Engineer: The target is a reverse transcriptase from Bacilli.

Target sequence: MNGNFEEIVKKINQITTGWINYYGISRMKKFIIETQKWLNHRLRQLIWKRWKKPKTKYKMLRKYGVNHDDAMKLANSRKGYWRLSRSEILQRAITKEKLTKWRLKDISLLYEQRYLKG

Starting minibinder sequence: NKDEKAYLKAMNEFIKLAREFASKQKDDKIYQKIFLGNLSVQVNAAIEPSAKTRYKIFQKGLKDVRAEIAAQ

This is the structural model for those sequences.
Amino acid sequence: MNGNFEEIVKKINQITTGWINYYGISRMKKFIIETQKWLNHRLRQLIWKRWKKPKTKYKMLRKYGVNHDDAMKLANSRKGYWRLSRSEILQRAITKEKLTKWRLKDISLLYEQRYLKG
Amino acid sequence: NKDEKAYLKAMNEFIKLAREFASKQKDDKIYQKIFLGNLSVQVNAAIEPSAKTRYKIFQKGLKDVRAEIAAQ
Repeated sequence: MNGNFEEIVKKINQITTGWINYYGISRMKKFIIETQKWLNHRLRQLIWKRWKKPKTKYKMLRKYGVNHDDAMKLANSRKGYWRLSRSEILQRAITKEKLTKWRLKDISLLYEQRYLKG
Repeated sequence: NKDEKAYLKAMNEFIKLAREFASKQKDDKIYQKIFLGNLSVQVNAAIEPSAKTRYKIFQKGLKDVRAEIAAQ
């Protein structure tokens, strides 16, 4: 099953790399940064959905350093997945650093390497 | 697998068409909108386990891109 998540991340990396190599010529740094934020939120949505039950969500939030009150509140939240992925609590639990450790490529670095260091 | 072949065909058509459409845009805001739309379609499909669902996502993406092209 971790292979399925790894395959999804690999596919995302192929998509983003292809776009950067093909289209990243213009003054688009701010847009690329915002696109990375969007991707991070989309992955947080996916991870949040995979935990399924409030009990699992609470457990994982606690594992990732969220205090009891915030973990209980978020795990029982009825907000849509997109809104939850943008919450500061979920962002503190599933940090940008964790997404990088899980092999999500940073498209702003790809953009800088391709078009700004030359 | 018939469903997998249909999904891959729709995906390739969508990616090709959306990239070609984006490459013709001179307005950065229009380009950015198309880029995000294309990326969203591909990411949403990549997370779906069902080839039938992935196919439907790309078919809707194709319909939307073709409508945008026709509107120009």

Analyst: All structures and binding effects discussed here are computed by a model rather than measured.

Engineer: The first mutant is Val43Ala. Val43, on the binder's second helix, rests against the target's Ile12 and Trp38. What does shortening it do?

Analyst: The mutant is predicted to bind more weakly, so the starting design remains the template. The model cannot place it on the target with confidence, which leaves no new contacts to interpret. Valine's two methyl groups probably fill a hydrophobic space that alanine leaves open.

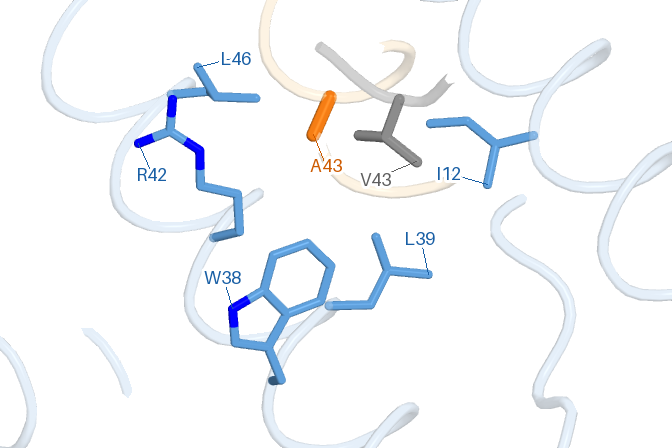
Val43Ala, with the old side chain in gray, the new one in orange, and target Ile12, Trp38 and Leu39 in blue. In every panel, a dashed line is a polar contact in that particular model; the description keeps to bonds found in a majority of the models.

Engineer: What about Met11Gln? This methionine is on the binder's first helix and has no consistent contact with the target.

Analyst: The substitution is predicted to be harmless, with no benefit either, and the template stays. Glutamine also finds no lasting partner, which may be why the added polarity matters so little.

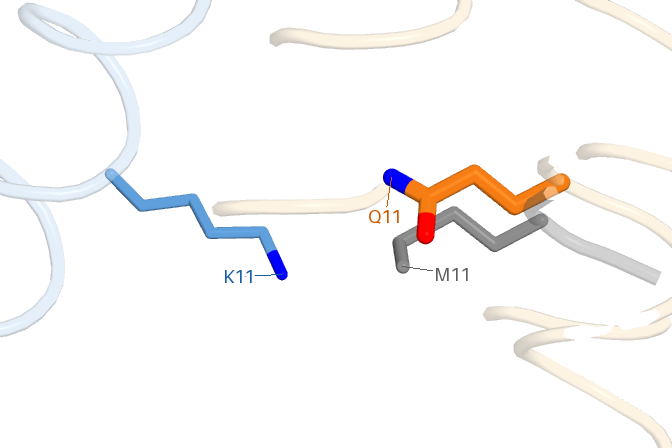
Met11Gln, shown with target Lys11.

Engineer: Leu39Val shortens a leucine on the binder's second helix that touches target Trp38. How does it fare?

Analyst: Predicted binding is about the same, so it is not kept. The valine lies against target Trp19 instead, and binder Phe35 picks up target Ile25. Trading one hydrophobic contact for another seems to come out even.

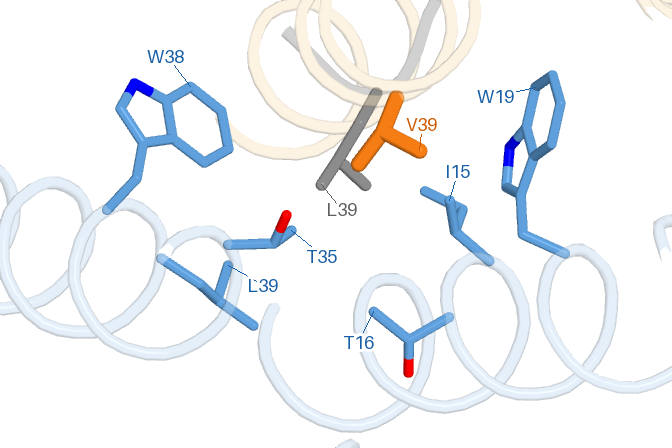
Leu39Val among target residues including Ile15, Trp19 and Trp38.

Engineer: Ser23Asp puts a negative charge on the binder's first helix, where the serine has no regular partner on the target. Does that matter?

Analyst: There is no clear predicted change, and the template keeps serine. Aspartate does form a hydrogen bond with target Tyr22, and binder Gln42 now meets target Trp19. The bond may only repay the cost of drawing a charged group away from water.

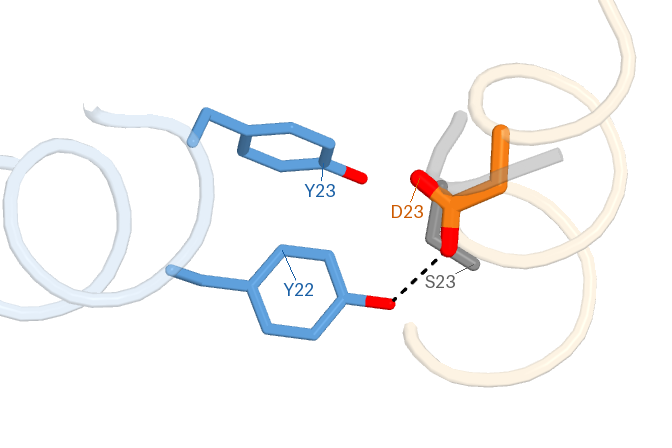
Ser23Asp beside target Tyr22 and Tyr23.

Engineer: Next is Asn38Phe/Leu39Val, on the second helix. In the template, binder Asn38 touches target Trp19, and binder Leu39 touches target Trp38.

Analyst: The pair is level with the template by the score and is not carried forward. Both new side chains meet target Trp19, as does binder Gln42. Since the valine alone is also neutral, the added ring appears to offer little.

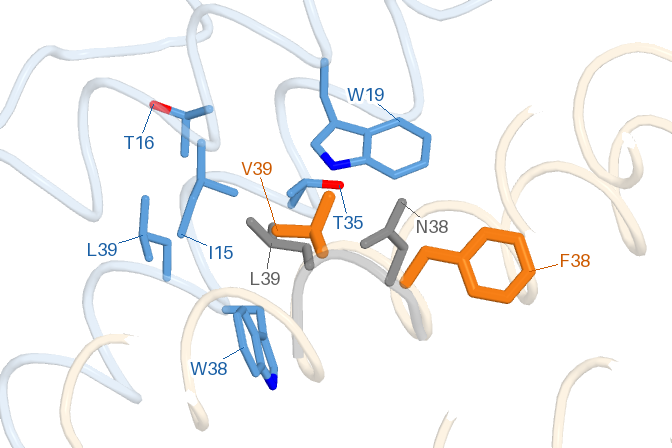
Asn38Phe/Leu39Val with target residues including Ile15, Trp19 and Trp38.

Engineer: Phe35Ala removes a ring from the binder's second helix that lies against target Trp19 and Phe31. What happens?

Analyst: It gives a large predicted gain, and this mutant becomes the template. Alanine still touches both residues, adds target Tyr23, and makes a hydrogen bond from its backbone to target Trp19. Binder Asn38 now contacts and hydrogen-bonds with target Tyr23, and the backbone of binder Arg19 bonds to target Tyr22, although binder Ile47 loses target Ile8. The likely explanation is that this aromatic patch is already crowded, and a small side chain lets the helix settle closer.

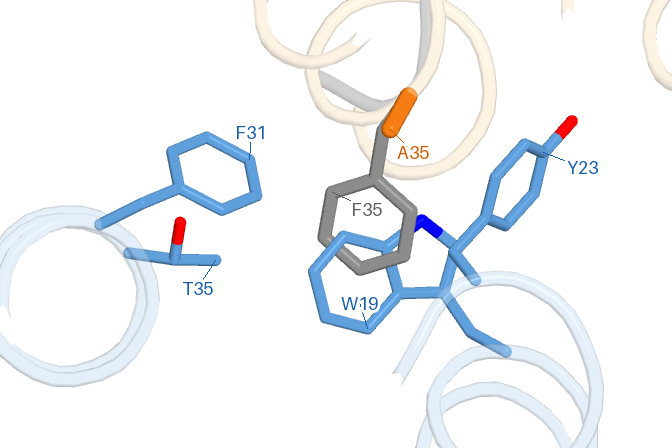
Phe35Ala facing target Trp19, Tyr23, Phe31 and Thr35.

Engineer: On that template, Ala46Leu enlarges a residue near the end of the second helix, which touches target Lys11. Is there an effect?

Analyst: The mutant is about as likely to bind, by the model, so alanine stays. Leucine reaches target Ile12 and Ile15 as well as Lys11, while binder Leu36 loses contact with target Trp38. These changes may cancel.

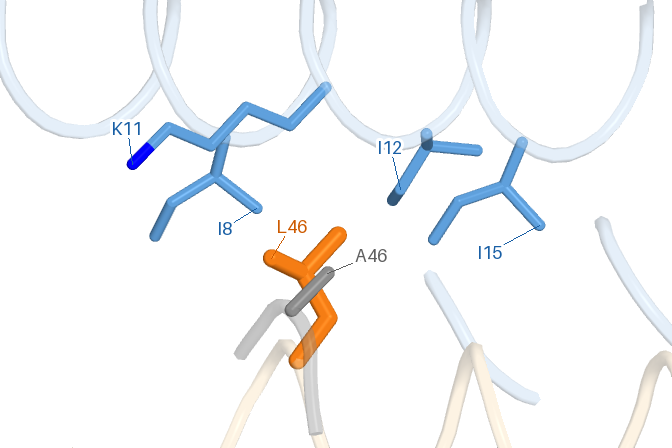
Ala46Leu near target Ile8, Lys11, Ile12 and Ile15.

Engineer: How about Arg19Val/Ser40Tyr? Binder Arg19, on the first helix, lies against target Tyr22 and bonds to it through its own backbone. Binder Ser40, on the second, touches target Trp38.

Analyst: Together they are predicted to be harmful, and neither is kept. Valine touches target Tyr22 and Tyr23 without the backbone bond, and the new tyrosine stays on target Trp38. Binder Ile15 and Ala22 gain contacts with those target tyrosines, but binder Leu36 loses target Trp38. Either the missing arginine or the bulk at position 40 could be responsible.

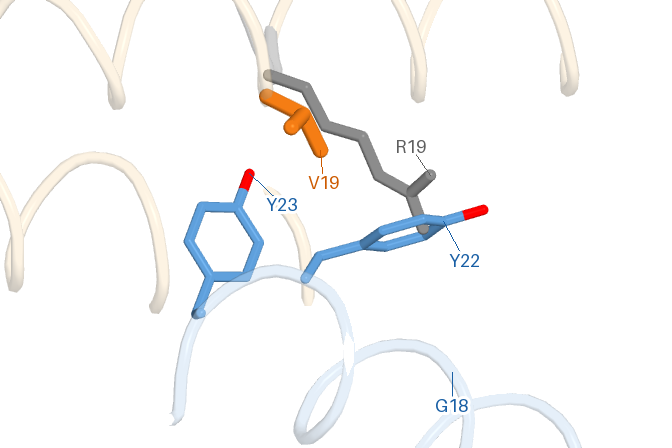
The Arg19Val substitution with target Gly18, Tyr22 and Tyr23.

Engineer: Leu36Phe/Ser40Thr changes two residues a turn apart on the second helix. Both touch target Trp38, and the leucine also touches target Phe31. What is the result?

Analyst: This mutant is predicted to bind more tightly, so both substitutions enter the template. Binder Phe36 spans target Phe31, Thr35 and Trp38, and the threonine stays on Trp38, while binder Leu39 loses that tryptophan. A broad ring and an extra methyl plausibly cover this largely hydrophobic surface better, though neither can be credited alone.

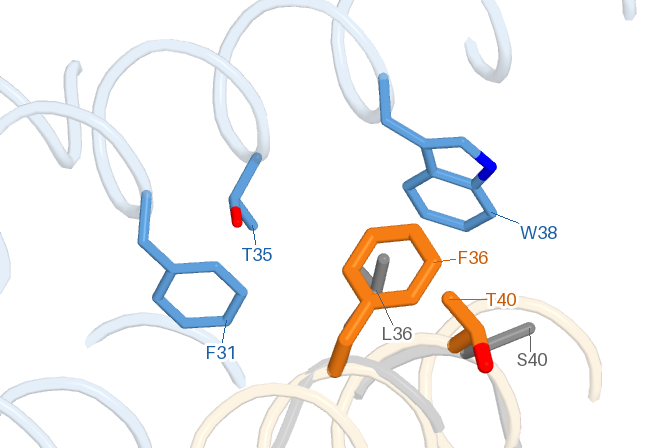
Leu36Phe/Ser40Thr against target Phe31, Thr35 and Trp38.

Engineer: Binder Leu39, midway along the second helix, now rests on target Trp19. What does Leu39Gln do?

Analyst: The predicted loss is large, and leucine stays. No reliable bound arrangement emerges for this mutant. Because valine is tolerated here on the starting template, polarity is the likelier problem: an amide would be costly to bury without hydrogen-bond partners.

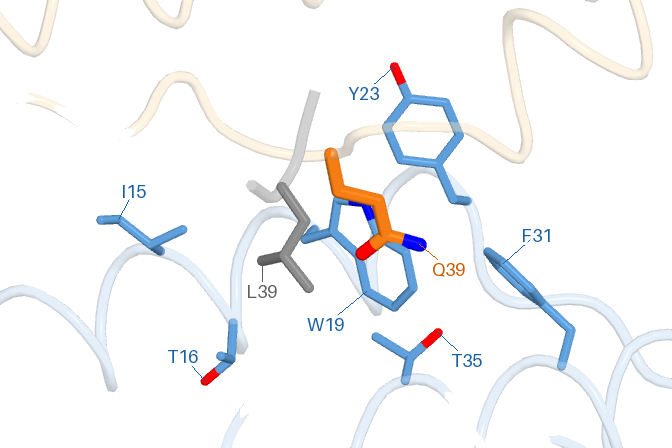
Leu39Gln superimposed on the template's pose, with target residues including Ile15, Trp19 and Phe31.

Engineer: Phe36Tyr adds a hydroxyl to the second-helix ring that contacts target Phe31, Thr35 and Trp38. How does it compare?

Analyst: It is predicted to bind about equally well, so the template is unchanged. Tyrosine keeps target Phe31 and Trp38 but not Thr35, and binder Tyr31 loses target Met28. Either aromatic ring seems able to serve here.

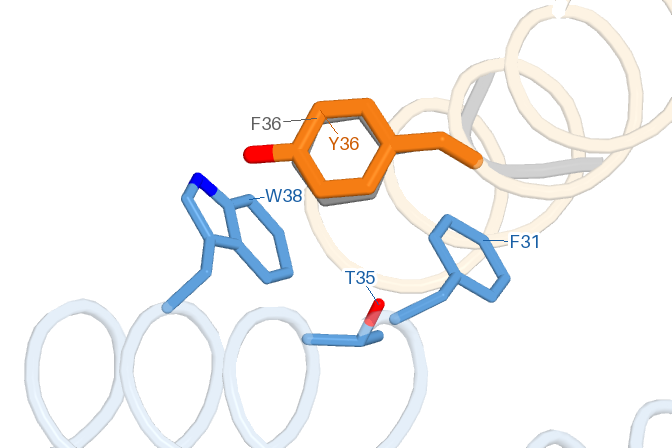
Phe36Tyr alongside target Phe31, Thr35 and Trp38.

Engineer: Ala35Ser also adds a hydroxyl on that helix. The alanine touches target Trp19, Tyr23 and Phe31, with its backbone bonded to Trp19.

Analyst: This mutant is inferior by the score and is set aside. Serine retains the backbone bond and the contacts with target Trp19 and Tyr23, but loses Phe31. Elsewhere, binder Asp28 meets target Met28. A hydroxyl probably suits this cluster of rings less well than a plain methyl does.

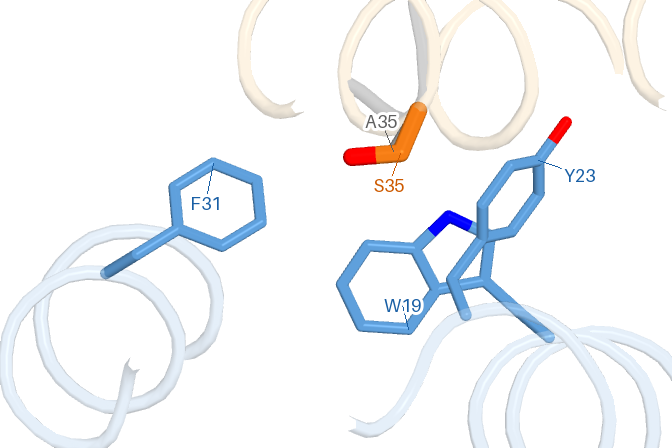
Ala35Ser amid target Trp19, Tyr23 and Phe31.

Engineer: And Arg19Asn, on the first helix? In this template the arginine lies along target Tyr22 and Tyr23, and its backbone bonds to Tyr22.

Analyst: That makes the design less likely to bind, by the model, so arginine stays. Asparagine keeps both interactions with target Tyr22 and replaces the packing against Tyr23 with a hydrogen bond. This suggests that a long side chain covering the rings is worth more than another polar bond.

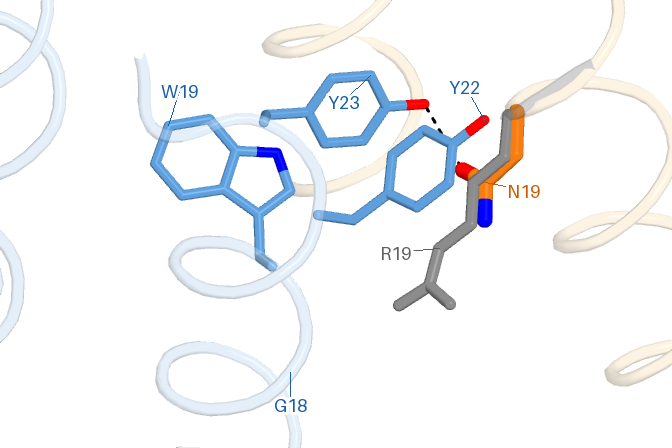
Arg19Asn with target Gly18, Trp19, Tyr22 and Tyr23.

Engineer: Asp28Lys reverses a charge at the start of the binder's second helix. The aspartate has no persistent target contact. What follows?

Analyst: The substitution is predicted to be helpful and joins the template. Lysine hydrogen-bonds to the backbone of target Ser26 and Arg27, in a loop, while binder Tyr31 trades target Met28 for Ile25. Lysine can donate hydrogen bonds to backbone carbonyls, which aspartate cannot. Removing a negative charge from their vicinity may also contribute.

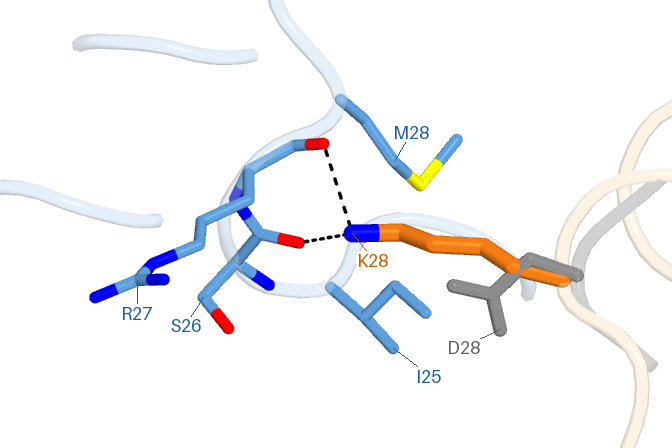
Asp28Lys by the target loop of Ile25, Ser26, Arg27 and Met28.

Engineer: What does Ala35Ser do with binder Lys28 in place? The alanine still touches target Trp19, Tyr23 and Phe31 and has its backbone bond to Trp19.

Analyst: Here the mutant is predicted to bind far more weakly, and alanine is retained. The binder shifts position, serine has no stable contact with the target, and binder Tyr31 loses target Ile25. The hydroxyl again seems poorly suited to the aromatic patch, though the contacts do not explain why this template is more sensitive.

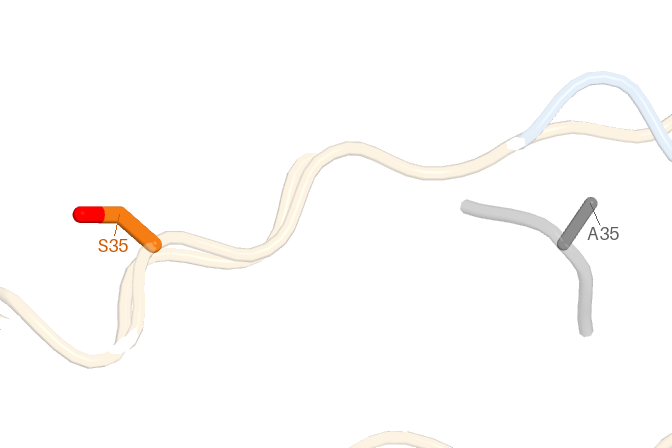
Ala35Ser, with the template binder superimposed on the mutant's pose and no target residue near enough to draw.

Engineer: Consider Lys28Pro/Tyr31Phe, early in the second helix. Binder Lys28 bonds to the backbone of target Ser26 and Arg27. Binder Tyr31 bonds to the backbone of target Tyr23 and touches that residue and target Ile25.

Analyst: The pair is neutral by the score, and the template stands. Proline makes no lasting contact, while phenylalanine loses the hydrogen bond but touches target Tyr23, Ile25 and Met28. Extra packing, or proline's good fit at the start of a helix, may offset the lost bonds. Alternatively, much of lysine's predicted benefit may come from simply replacing aspartate.

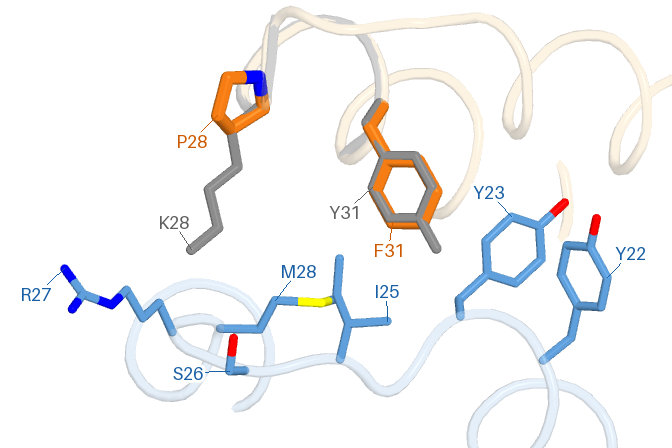
Lys28Pro/Tyr31Phe with target Tyr23 and the target loop from Ile25 to Met28.

Engineer: Gln32Leu replaces a second-helix glutamine that leans on target Phe31. How does that come out?

Analyst: Predicted binding is essentially unchanged, so glutamine stays. Leucine touches target Met28 as well as Phe31, and binder Lys28 reaches target Ile25, but binder Ala35 loses target Phe31. The packing seems to be redistributed with no net benefit.

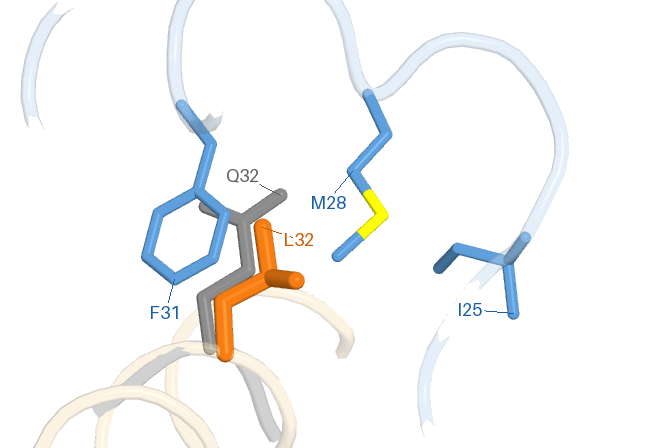
Gln32Leu near target Ile25, Met28 and Phe31.

Engineer: Which design ranks highest overall?

Analyst: The one carrying Asp28Lys/Phe35Ala/Leu36Phe/Ser40Thr. It is predicted to bind far more tightly than the starting design, and its interface is modelled with confidence.

Final sequence: NKDEKAYLKAMNEFIKLAREFASKQKDKKIYQKIAFGNLTVQVNAAIEPSAKTRYKIFQKGLKDVRAEIAAQ

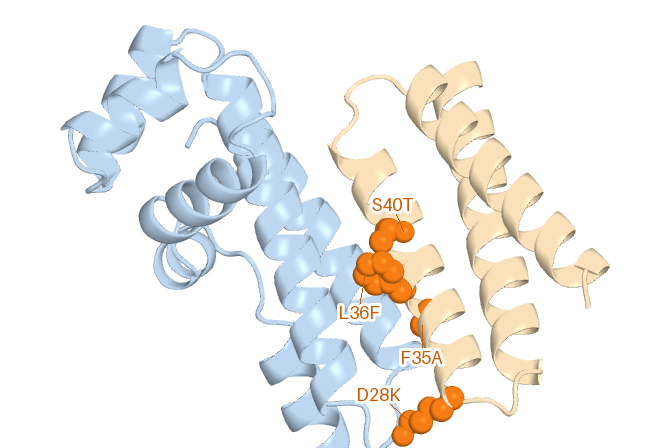
The whole final complex, with the target in pale blue, the binder in pale orange, and side chains that differ from the start as orange spheres.

Engineer: So what does this target want from a binder?

Analyst: The predictions favor a helix fitted closely against the target's Trp19, Tyr23, Phe31 and Trp38. On the binder, position 35 does best small and nonpolar, and position 39 suits an aliphatic residue such as leucine or valine. Valine is preferred to alanine at 43. An aromatic ring at 36 is favored in combination with threonine at 40.

Around that core, the model favors binder Arg19 lying along target Tyr22 and Tyr23. By the target loop, lysine at 28 with tyrosine at 31 serves about as well as proline with phenylalanine. Binder Asn38 and Asn44 supply modelled hydrogen bonds to target Tyr23 and Arg42 respectively, though their value is not isolated.

The predictions argue against phenylalanine or serine at binder position 35, glutamine at 39, and shortening the side chains at 19 or 43. Extra contacts at 23, 32 or 46 bring no clear predicted gain, so matching size and polarity to the target's aromatic patch appears to matter most.